# Fitting a helical minibinder to BolA

This site on the DNA-binding transcriptional regulator BolA, from Acidithiobacillaceae, poses a problem of mixed chemistry. Small alanines on a strand and a proline and leucine on a neighboring helix offer nonpolar surface, but they lie among histidines and charged side chains that are costly to bury without a partner.

Target sequence: MNQQVLEQLIEDALHPEFLEIKDRSKAHSSHEQSDGGGHYELRIVCHQFEGMAPLARHRLVNAATESVREKIHALAVKAYTPDEFAALNKPRTQRPTISLNTQ

Starting binder, 84 residues: SRALVKKFAKKAEKIAKKYAKKFKGDPESLAFLKDLAELVMMQMEDLEDEEDEKEMEKYLKAQLKWMEKVLRKQLKKMRARRAQ

A model of the two together, with the target as the first chain:
């Protein structure tokens, strides 16, 4: 499964203000897996999370990615509203880029 | 609930220890296990402030069940690789 597929599914379902995905499997570079390791970290900022408890936010992400569920071994989600994300202090000073983990 | 996260983190650690024994001598599977366990713990940490304890417990149980399913598949892959 390609990380771009995961990104597209989340973009289509949740329309996030910010989305960053890391493929953790590449941290073990001596053993490149053919389909990626299925180990993902996800930071997502969505206006629609306003008024939602943490579990409800995680369920929205899980629902968005249900079609590729069997290709995800672990998905560590950090889910914020725009106000919560701003309160974490400074966004990155550079334009955010979608992770290039499609490498 | 921090108490639920703490309870299920201990359960996840028990699962990780069980599979660490099964993966003994296979560095690839041990690295897989370490990364998987870390991600499961990170996911639980983001849920610490969840107040709906019934739904949270259901969710965490399903997450650990999924974790063990993934580890069983990895064990099968390890054994198939070593049999070649």
């Amino acid at each position: 499964m390609n990380q771009q597929v995961l990104e597209q599914l989340i973009e289509d379902a949740l329309h996030p203000e910010f989305l960053e995905i890391k493929d953790r499997s590449k941290a073990h570079s001596s053993h490149e897996q053919s389909d990626g390791g299925g180990h993902y970290e996800l930071r997502i900022v969505c206006h629609q999370f306003e008024g939602m408890a943490p579990l409800a936010r995680h369920r929205l992400v899980n629902a968005a990615t249900e079609s590729v569920r069997e290709k995800i071994h672990a998905l560590a989600v950090k889910a914020y509203t725009p106000d919560e994300f701003a309160a974490l202090n400074k966004p990155r000073t550079q334009r955010p880029t979608i992770s290039l983990n499609t490498q | 609930s921090r108490a639920l996260v703490k309870k299920f983190a201990k359960k996840a650690e028990k699962i990780a220890k069980k599979y660490a024994k099964k993966f003994k001598g296979d560095p690839e599977s041990l690295a897989f296990l370490k990364d998987l366990a870390e991600l499961v713990m990170m996911q639980m940490e983001d849920l610490e402030d969840e107040e709906d304890e019934k739904e949270m417990e259901k969710y965490l149980k399903a997450q650990l069940k999924w974790m063990e399913k993934v580890l069983r598949k990895q064990l099968k892959k390890m054994r198939a690789r070593r049999a070649q």

Nothing here is measured: the structures are computed, and each outcome reflects how a prediction rates that variant's interface.

The binder lays its second helix across the target's strands, while its third helix runs from target Leu55 toward Glu70 and His73. Each design is made from, and compared with, the best one so far, called the parent.

## Design 1: L39H

With L39H in helix 2, the modelled interface deteriorates sharply. Binder Leu39 normally rests on target Ala74 and Ala76, flanked by Arg24 and the target's own His39. The variant cannot be placed reliably, but a polar ring is plausibly a poor cover for alanine methyl groups.

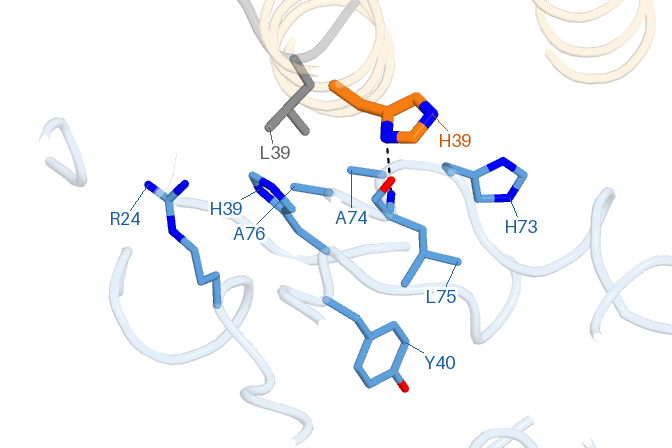
L39H, with the old side chain gray, the new one orange, and target residues including Arg24, His39, Ala74 and Ala76 blue. In every panel, a dashed line is a polar contact in that particular model; the description keeps to bonds found in a majority of the models.

## Design 2: E55Y

E55Y, in helix 3, ranks far worse. Binder Glu55 forms a salt bridge with target Arg59, which a neutral tyrosine cannot reproduce. Losing the charge is a likely cause, although no dependable binding geometry emerges to check it against.

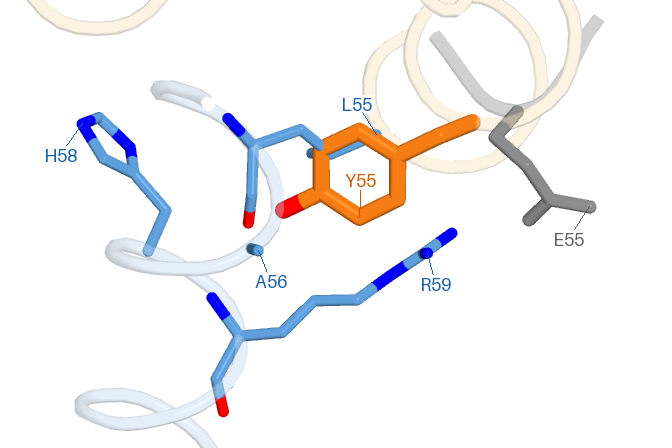
E55Y laid onto the parent's pose, near target Leu55 and Arg59.

## Design 3: E38D

The calculation strongly disfavors E38D. In the parent, Glu38 reaches from helix 2 to pair with target Arg24; in the variant, the docking is uncertain. Aspartate keeps the charge but is a methylene shorter, which suggests that this salt bridge depends on reach.

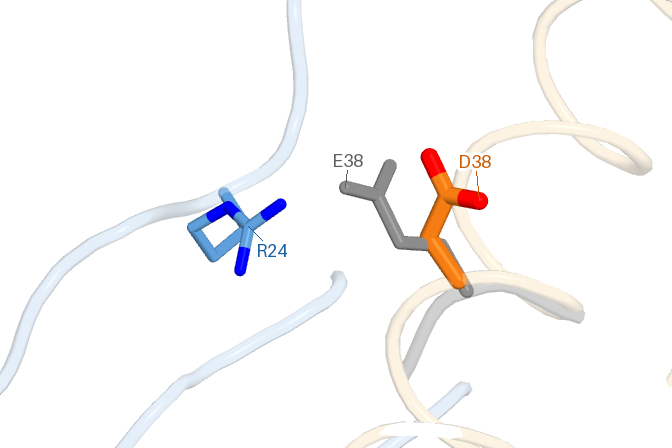
E38D beside target Arg24.

## Design 4: E50W

The E50W variant is predicted to bind far worse. Binder Glu50, in the loop between helices 2 and 3, lies against target Leu55 and hydrogen bonds to its backbone. Tryptophan is much bulkier and has no side-chain oxygen to accept such a bond, which may be why no convincing complex appears.

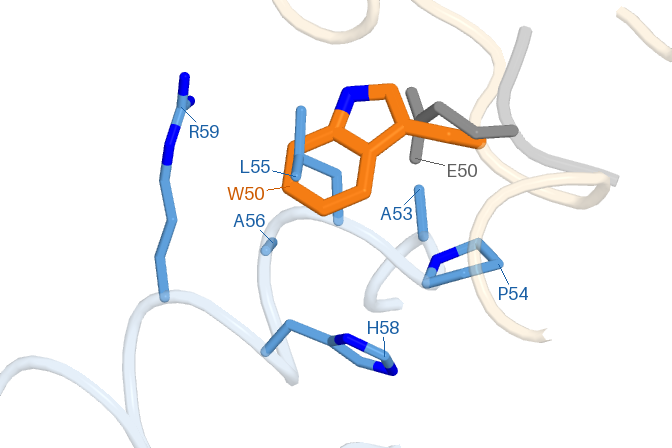
E50W superimposed on the parent's pose, by target Ala53, Pro54 and Leu55.

## Design 5: D46E

D46E, in helix 2, ranks about the same, so the parent stays. Binder Asp46 hydrogen bonds to target His58 and touches Lys78, whereas glutamate keeps only the lysine contact. Target Ala76 trades binder Leu39 for Met42, and binder Tyr59 loses its bond to target Asn62. The longer acid seems to be absorbed by small rearrangements, without net benefit.

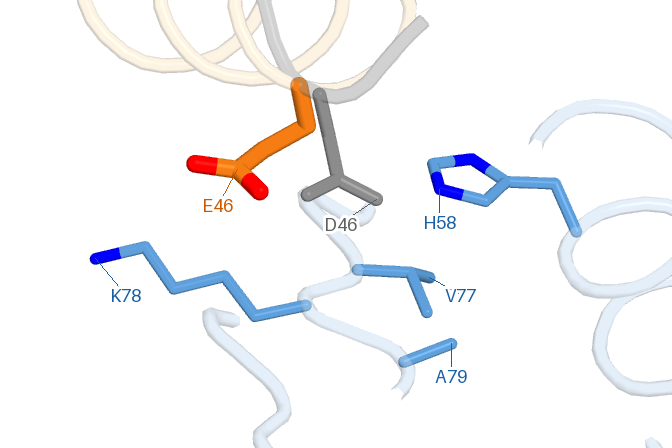
D46E with target His58, Val77, Lys78 and Ala79.

## Design 6: Q43Y

Q43Y ranks worse than the parent. Binder Gln43, in helix 2, sits on target Ala76 and hydrogen bonds to His58. Tyrosine retains the packing but loses the bond, and binder Leu36 comes away from target His73 and Ala74. The larger ring may disturb how the helix seats.

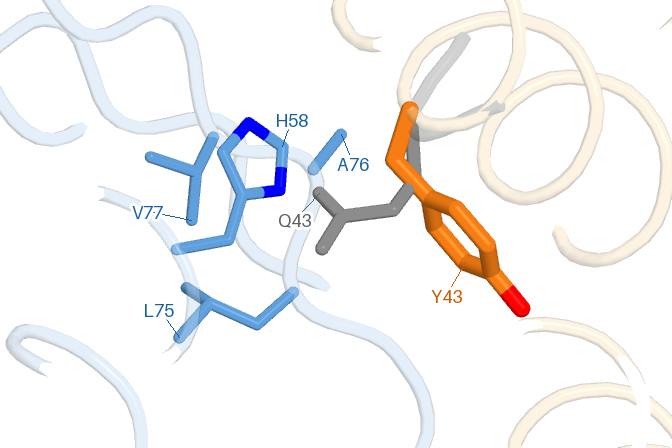
Q43Y near target His58 and Ala76.

## Design 7: Y59I

The swap Y59I makes the modelled interface much worse. From helix 3, binder Tyr59 both leans on target Leu55 and hydrogen bonds to Asn62. The variant's placement is unreliable, but isoleucine is shorter and has no hydroxyl, so it presumably cannot do both jobs.

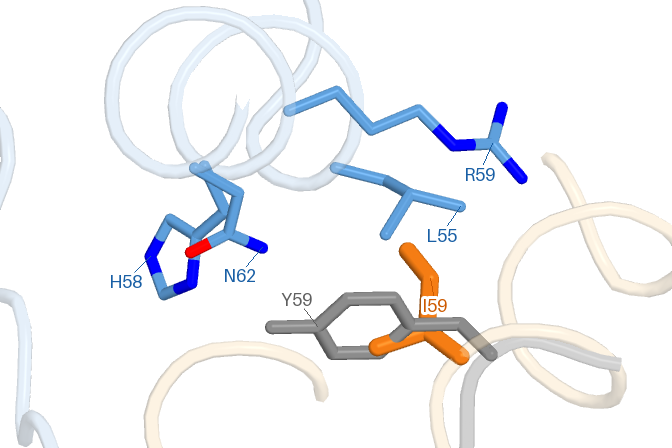
Y59I laid onto the parent's pose, with target Leu55 and Asn62.

## Design 8: L39F/Y59F

Together, L39F/Y59F are strongly disfavored by the calculation. The first swap adds bulk over target Ala74 and Ala76, and the second removes the hydroxyl that bonds to target Asn62. Either could hurt, and with no trustworthy geometry or separate variants, the blame cannot be divided.

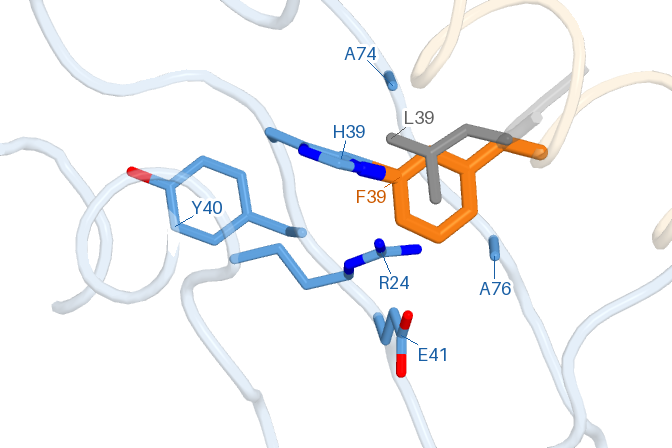
The L39F swap among target Arg24, His39, Ala74 and Ala76.

## Design 9: D35I

With D35I in helix 2, the modelled interface improves. Binder Asp35 lies against target His28 and His39 without a hydrogen bond or salt bridge to either. Isoleucine keeps the His39 contact and meets target Arg24 in place of His28. A hydrocarbon side chain probably suits this packing role better than a partly buried carboxylate. This design becomes the parent.

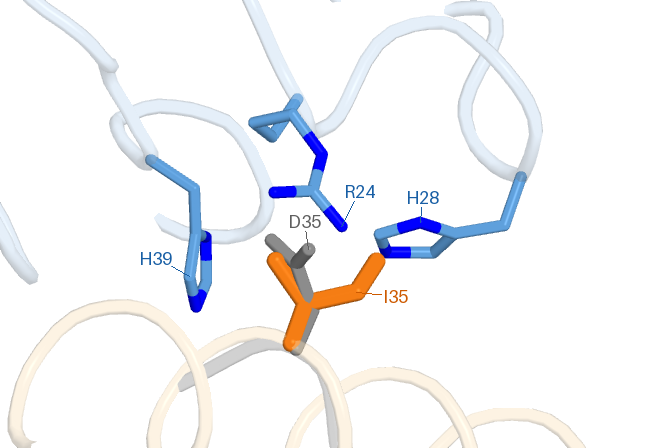
D35I with target Arg24, His28 and His39, the old binder laid onto the new pose.

## Design 10: E55D

E55D is predicted to bind far worse than the new parent. Binder Glu55 still pairs with target Arg59 in the parent, and shortening it leaves the complex without a well-defined arrangement. Negative charge alone appears insufficient: the carboxylate probably has to extend far enough to meet the arginine.

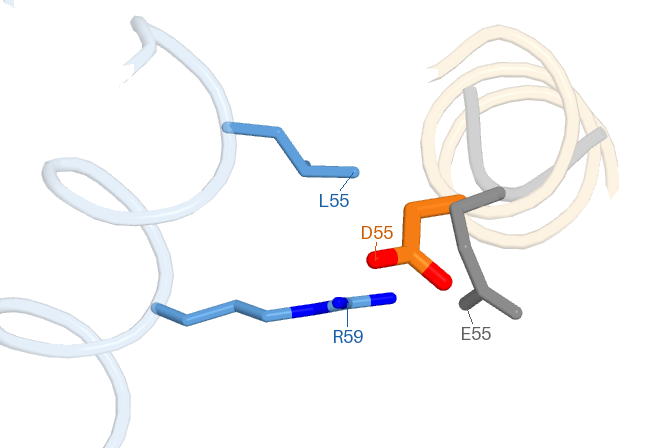
E55D overlaid on the parent's pose, beside target Leu55 and Arg59.

## Design 11: K34F/V70Q

The pair K34F/V70Q ranks far worse. Binder Lys34, in helix 2, has no persistent target contact, while Val70, in helix 3, rests on target His73. The swaps may expose a greasy ring and put a polar amide in a packing position, but the docking is too uncertain to tell which matters.

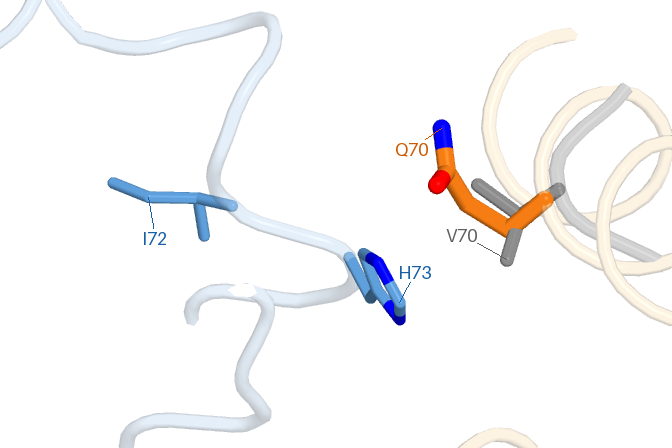
The V70Q swap next to target Ile72 and His73.

## Design 12: E50D

Under E50D, the modelled interface deteriorates badly. Locally little seems amiss, since the binder's aspartate keeps the packing and backbone hydrogen bond at target Leu55 and also touches Pro54. However, the binder shifts, and its Trp66 loses contact with target Glu70 and the backbone of Ile72. Holding the loop bond with a shorter side chain may pull the far end of the interface out of register.

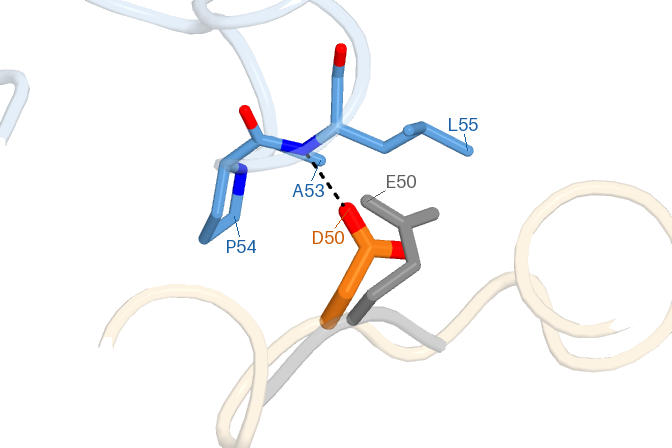
E50D against target Ala53, Pro54 and Leu55.

## Design 13: E55Y

E55Y, now on the parent carrying Ile35, again ranks far worse. This time the tyrosine can be located, lying on target Leu55 and Arg59 and hydrogen bonding to the arginine. The salt bridge is gone, though, and binder Leu39 loses the contact it makes with target Tyr40 in this parent. Extra packing and a neutral hydrogen bond apparently do not replace the ion pair.

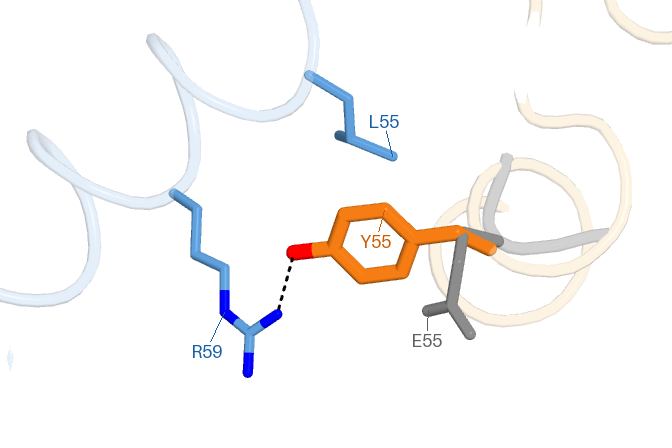
E55Y with target Leu55 and Arg59.

## Design 14: E13L/M56L

The calculation favors E13L/M56L, and both swaps pass into the parent. The contacts do not explain the gain: binder position 13, in helix 1, has no lasting target contact, and position 56, in helix 3, only grazes target Leu55 before and after. The leucines might stabilize the binder's own fold, but neither can be credited alone.

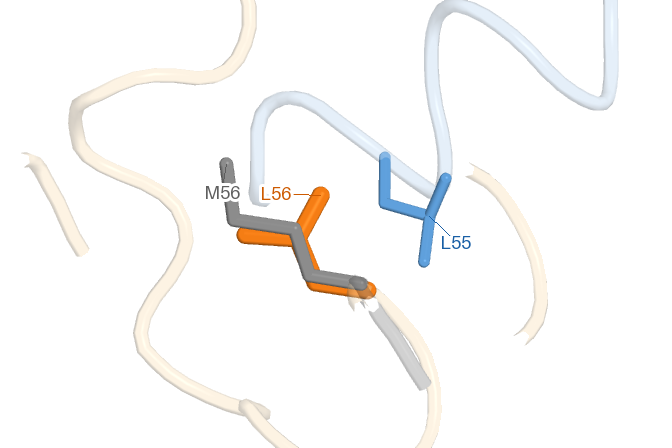
The M56L swap near target Leu55.

## Design 15: E55W/V70L

E55W/V70L is predicted to bind much worse. Tryptophan removes the acid facing target Arg59, leucine enlarges the side chain at target His73, and the binder finds no assured placement. The earlier swaps of binder Glu55 make the tryptophan the likelier cause, although V70L is not tested alone.

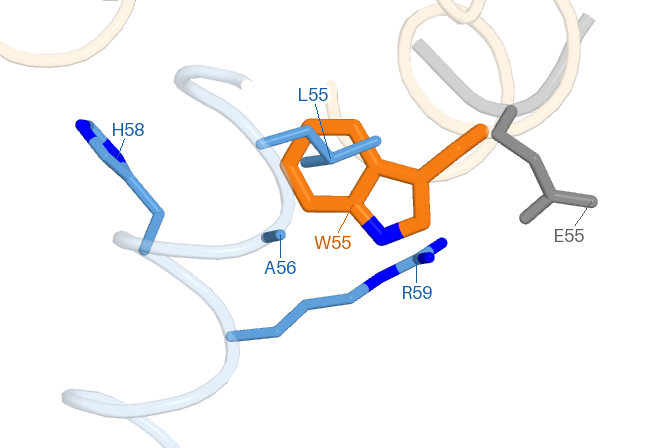
The E55W swap laid onto the parent's pose, near target Leu55 and Arg59.

## Design 16: L36D

L36D, in helix 2, ranks better and is carried forward. In the parent, binder Leu36 simply touches target His39; aspartate keeps that contact and adds a hydrogen bond to it. The comparison with neighboring position 35, where removing an aspartate helps, is instructive. A carboxylate seems to earn its place here when it is positioned to bond with the histidine.

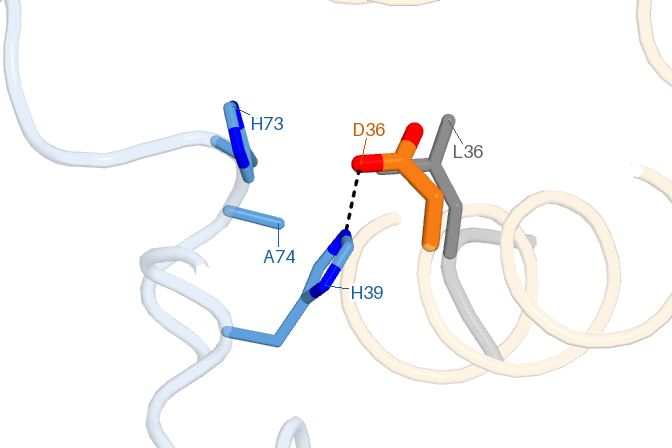
L36D with target His39, His73 and Ala74.

## Design 17: Y59I/K69R

The modelled interface deteriorates greatly with Y59I/K69R. Binder Arg69 preserves the lysine's salt bridge to target Glu70, and binder Ile59 still meets target Leu55, but the bond to target Asn62 disappears. Binder Asp46 also lets go of target Lys78 and the Ala79 backbone. Since Y59I alone is strongly disfavored in design 7, it probably accounts for much of the loss.

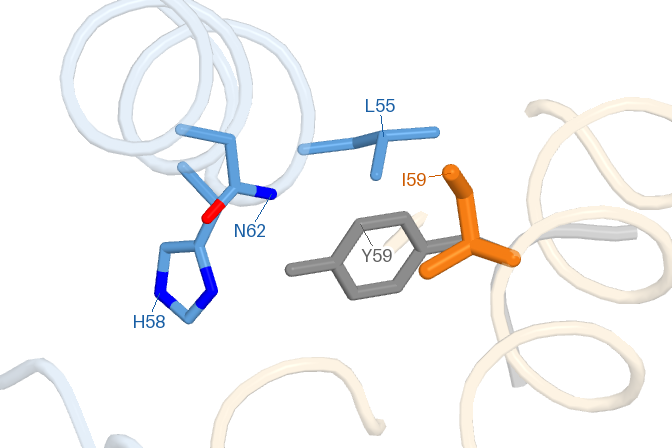
The Y59I swap among target Leu55, His58 and Asn62.

## Design 18: F32H/L39F

F32H/L39F, both in helix 2, ranks far worse. Binder Phe32 nestles among target His28, His39 and His73, whereas a histidine there makes no stable contact. Binder Phe39 keeps the leucine's partners and adds target Glu41.

The changes spread. Binder Asp36 gains a bond to target His73 but loses its packing on His39, binder Trp66 exchanges packing on target Arg69 for His73, and binder Tyr59 loses its bond to target Asn62. Losing the phenylalanine at 32 and crowding at 39 are both plausible causes.

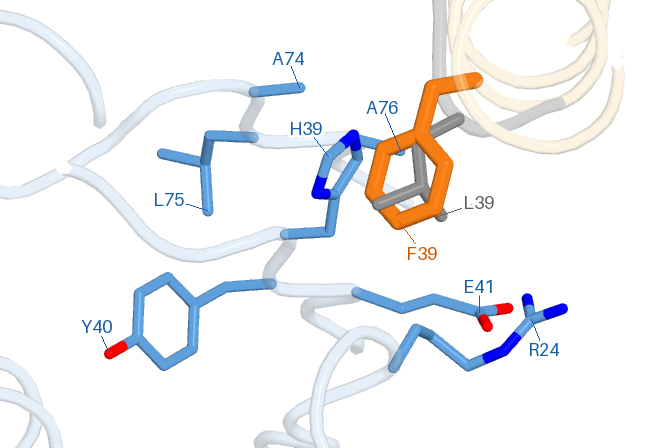
The L39F swap with target Arg24, His39, Tyr40, Glu41, Ala74 and Ala76.

## The best design and what the target wants

The best is design 16, which carries E13L/D35I/L36D/M56L. It ranks far better than the start, and its interface is predicted with confidence.

Final sequence: SRALVKKFAKKALKIAKKYAKKFKGDPESLAFLKIDAELVMMQMEDLEDEEDEKELEKYLKAQLKWMEKVLRKQLKKMRARRAQ

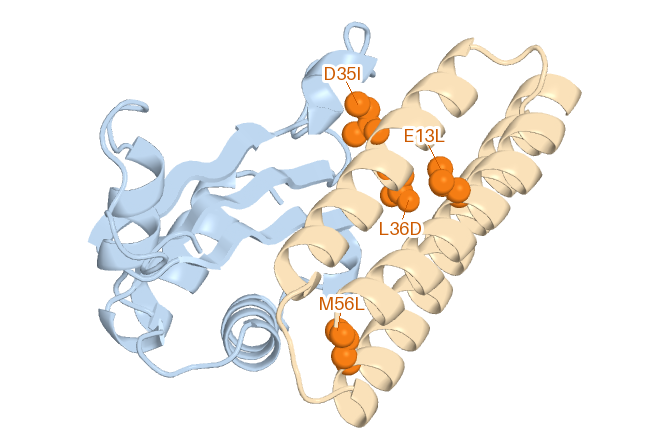
The final complex, with the target pale blue, the binder pale orange and the E13L/D35I/L36D/M56L side chains as orange spheres.

Along helix 2, the predictions favor nonpolar packing with carefully placed polar groups. Binder Leu39 covers target Ala74 and Ala76, binder Ile35 meets target Arg24 and His39, and binder Phe32 sits among the target's histidines. Beside them, binder Asp36 bonds to target His39. Glutamine is preferred to tyrosine at binder position 43, while position 46 accepts either acid.

Around that core, the calculation favors full-length glutamates at binder positions 38, 50 and 55, facing target Arg24, the Leu55 backbone and Arg59 respectively. It also prefers tyrosine at 59, spanning target Leu55 and Asn62. Binder Trp66, Lys69 and Val70 complete the modelled interface from target Arg69 to His73, though none is varied alone, and the leucines at binder positions 13 and 56 are favored as a pair.

The predictions argue against shortening those glutamates, replacing Glu50 or Glu55 with an aromatic ring, or putting histidine at binder position 39 or isoleucine at 59. Phenylalanine at 39 is suspect too, though it appears only in paired swaps. On this surface, a side chain's reach seems to matter as much as its charge.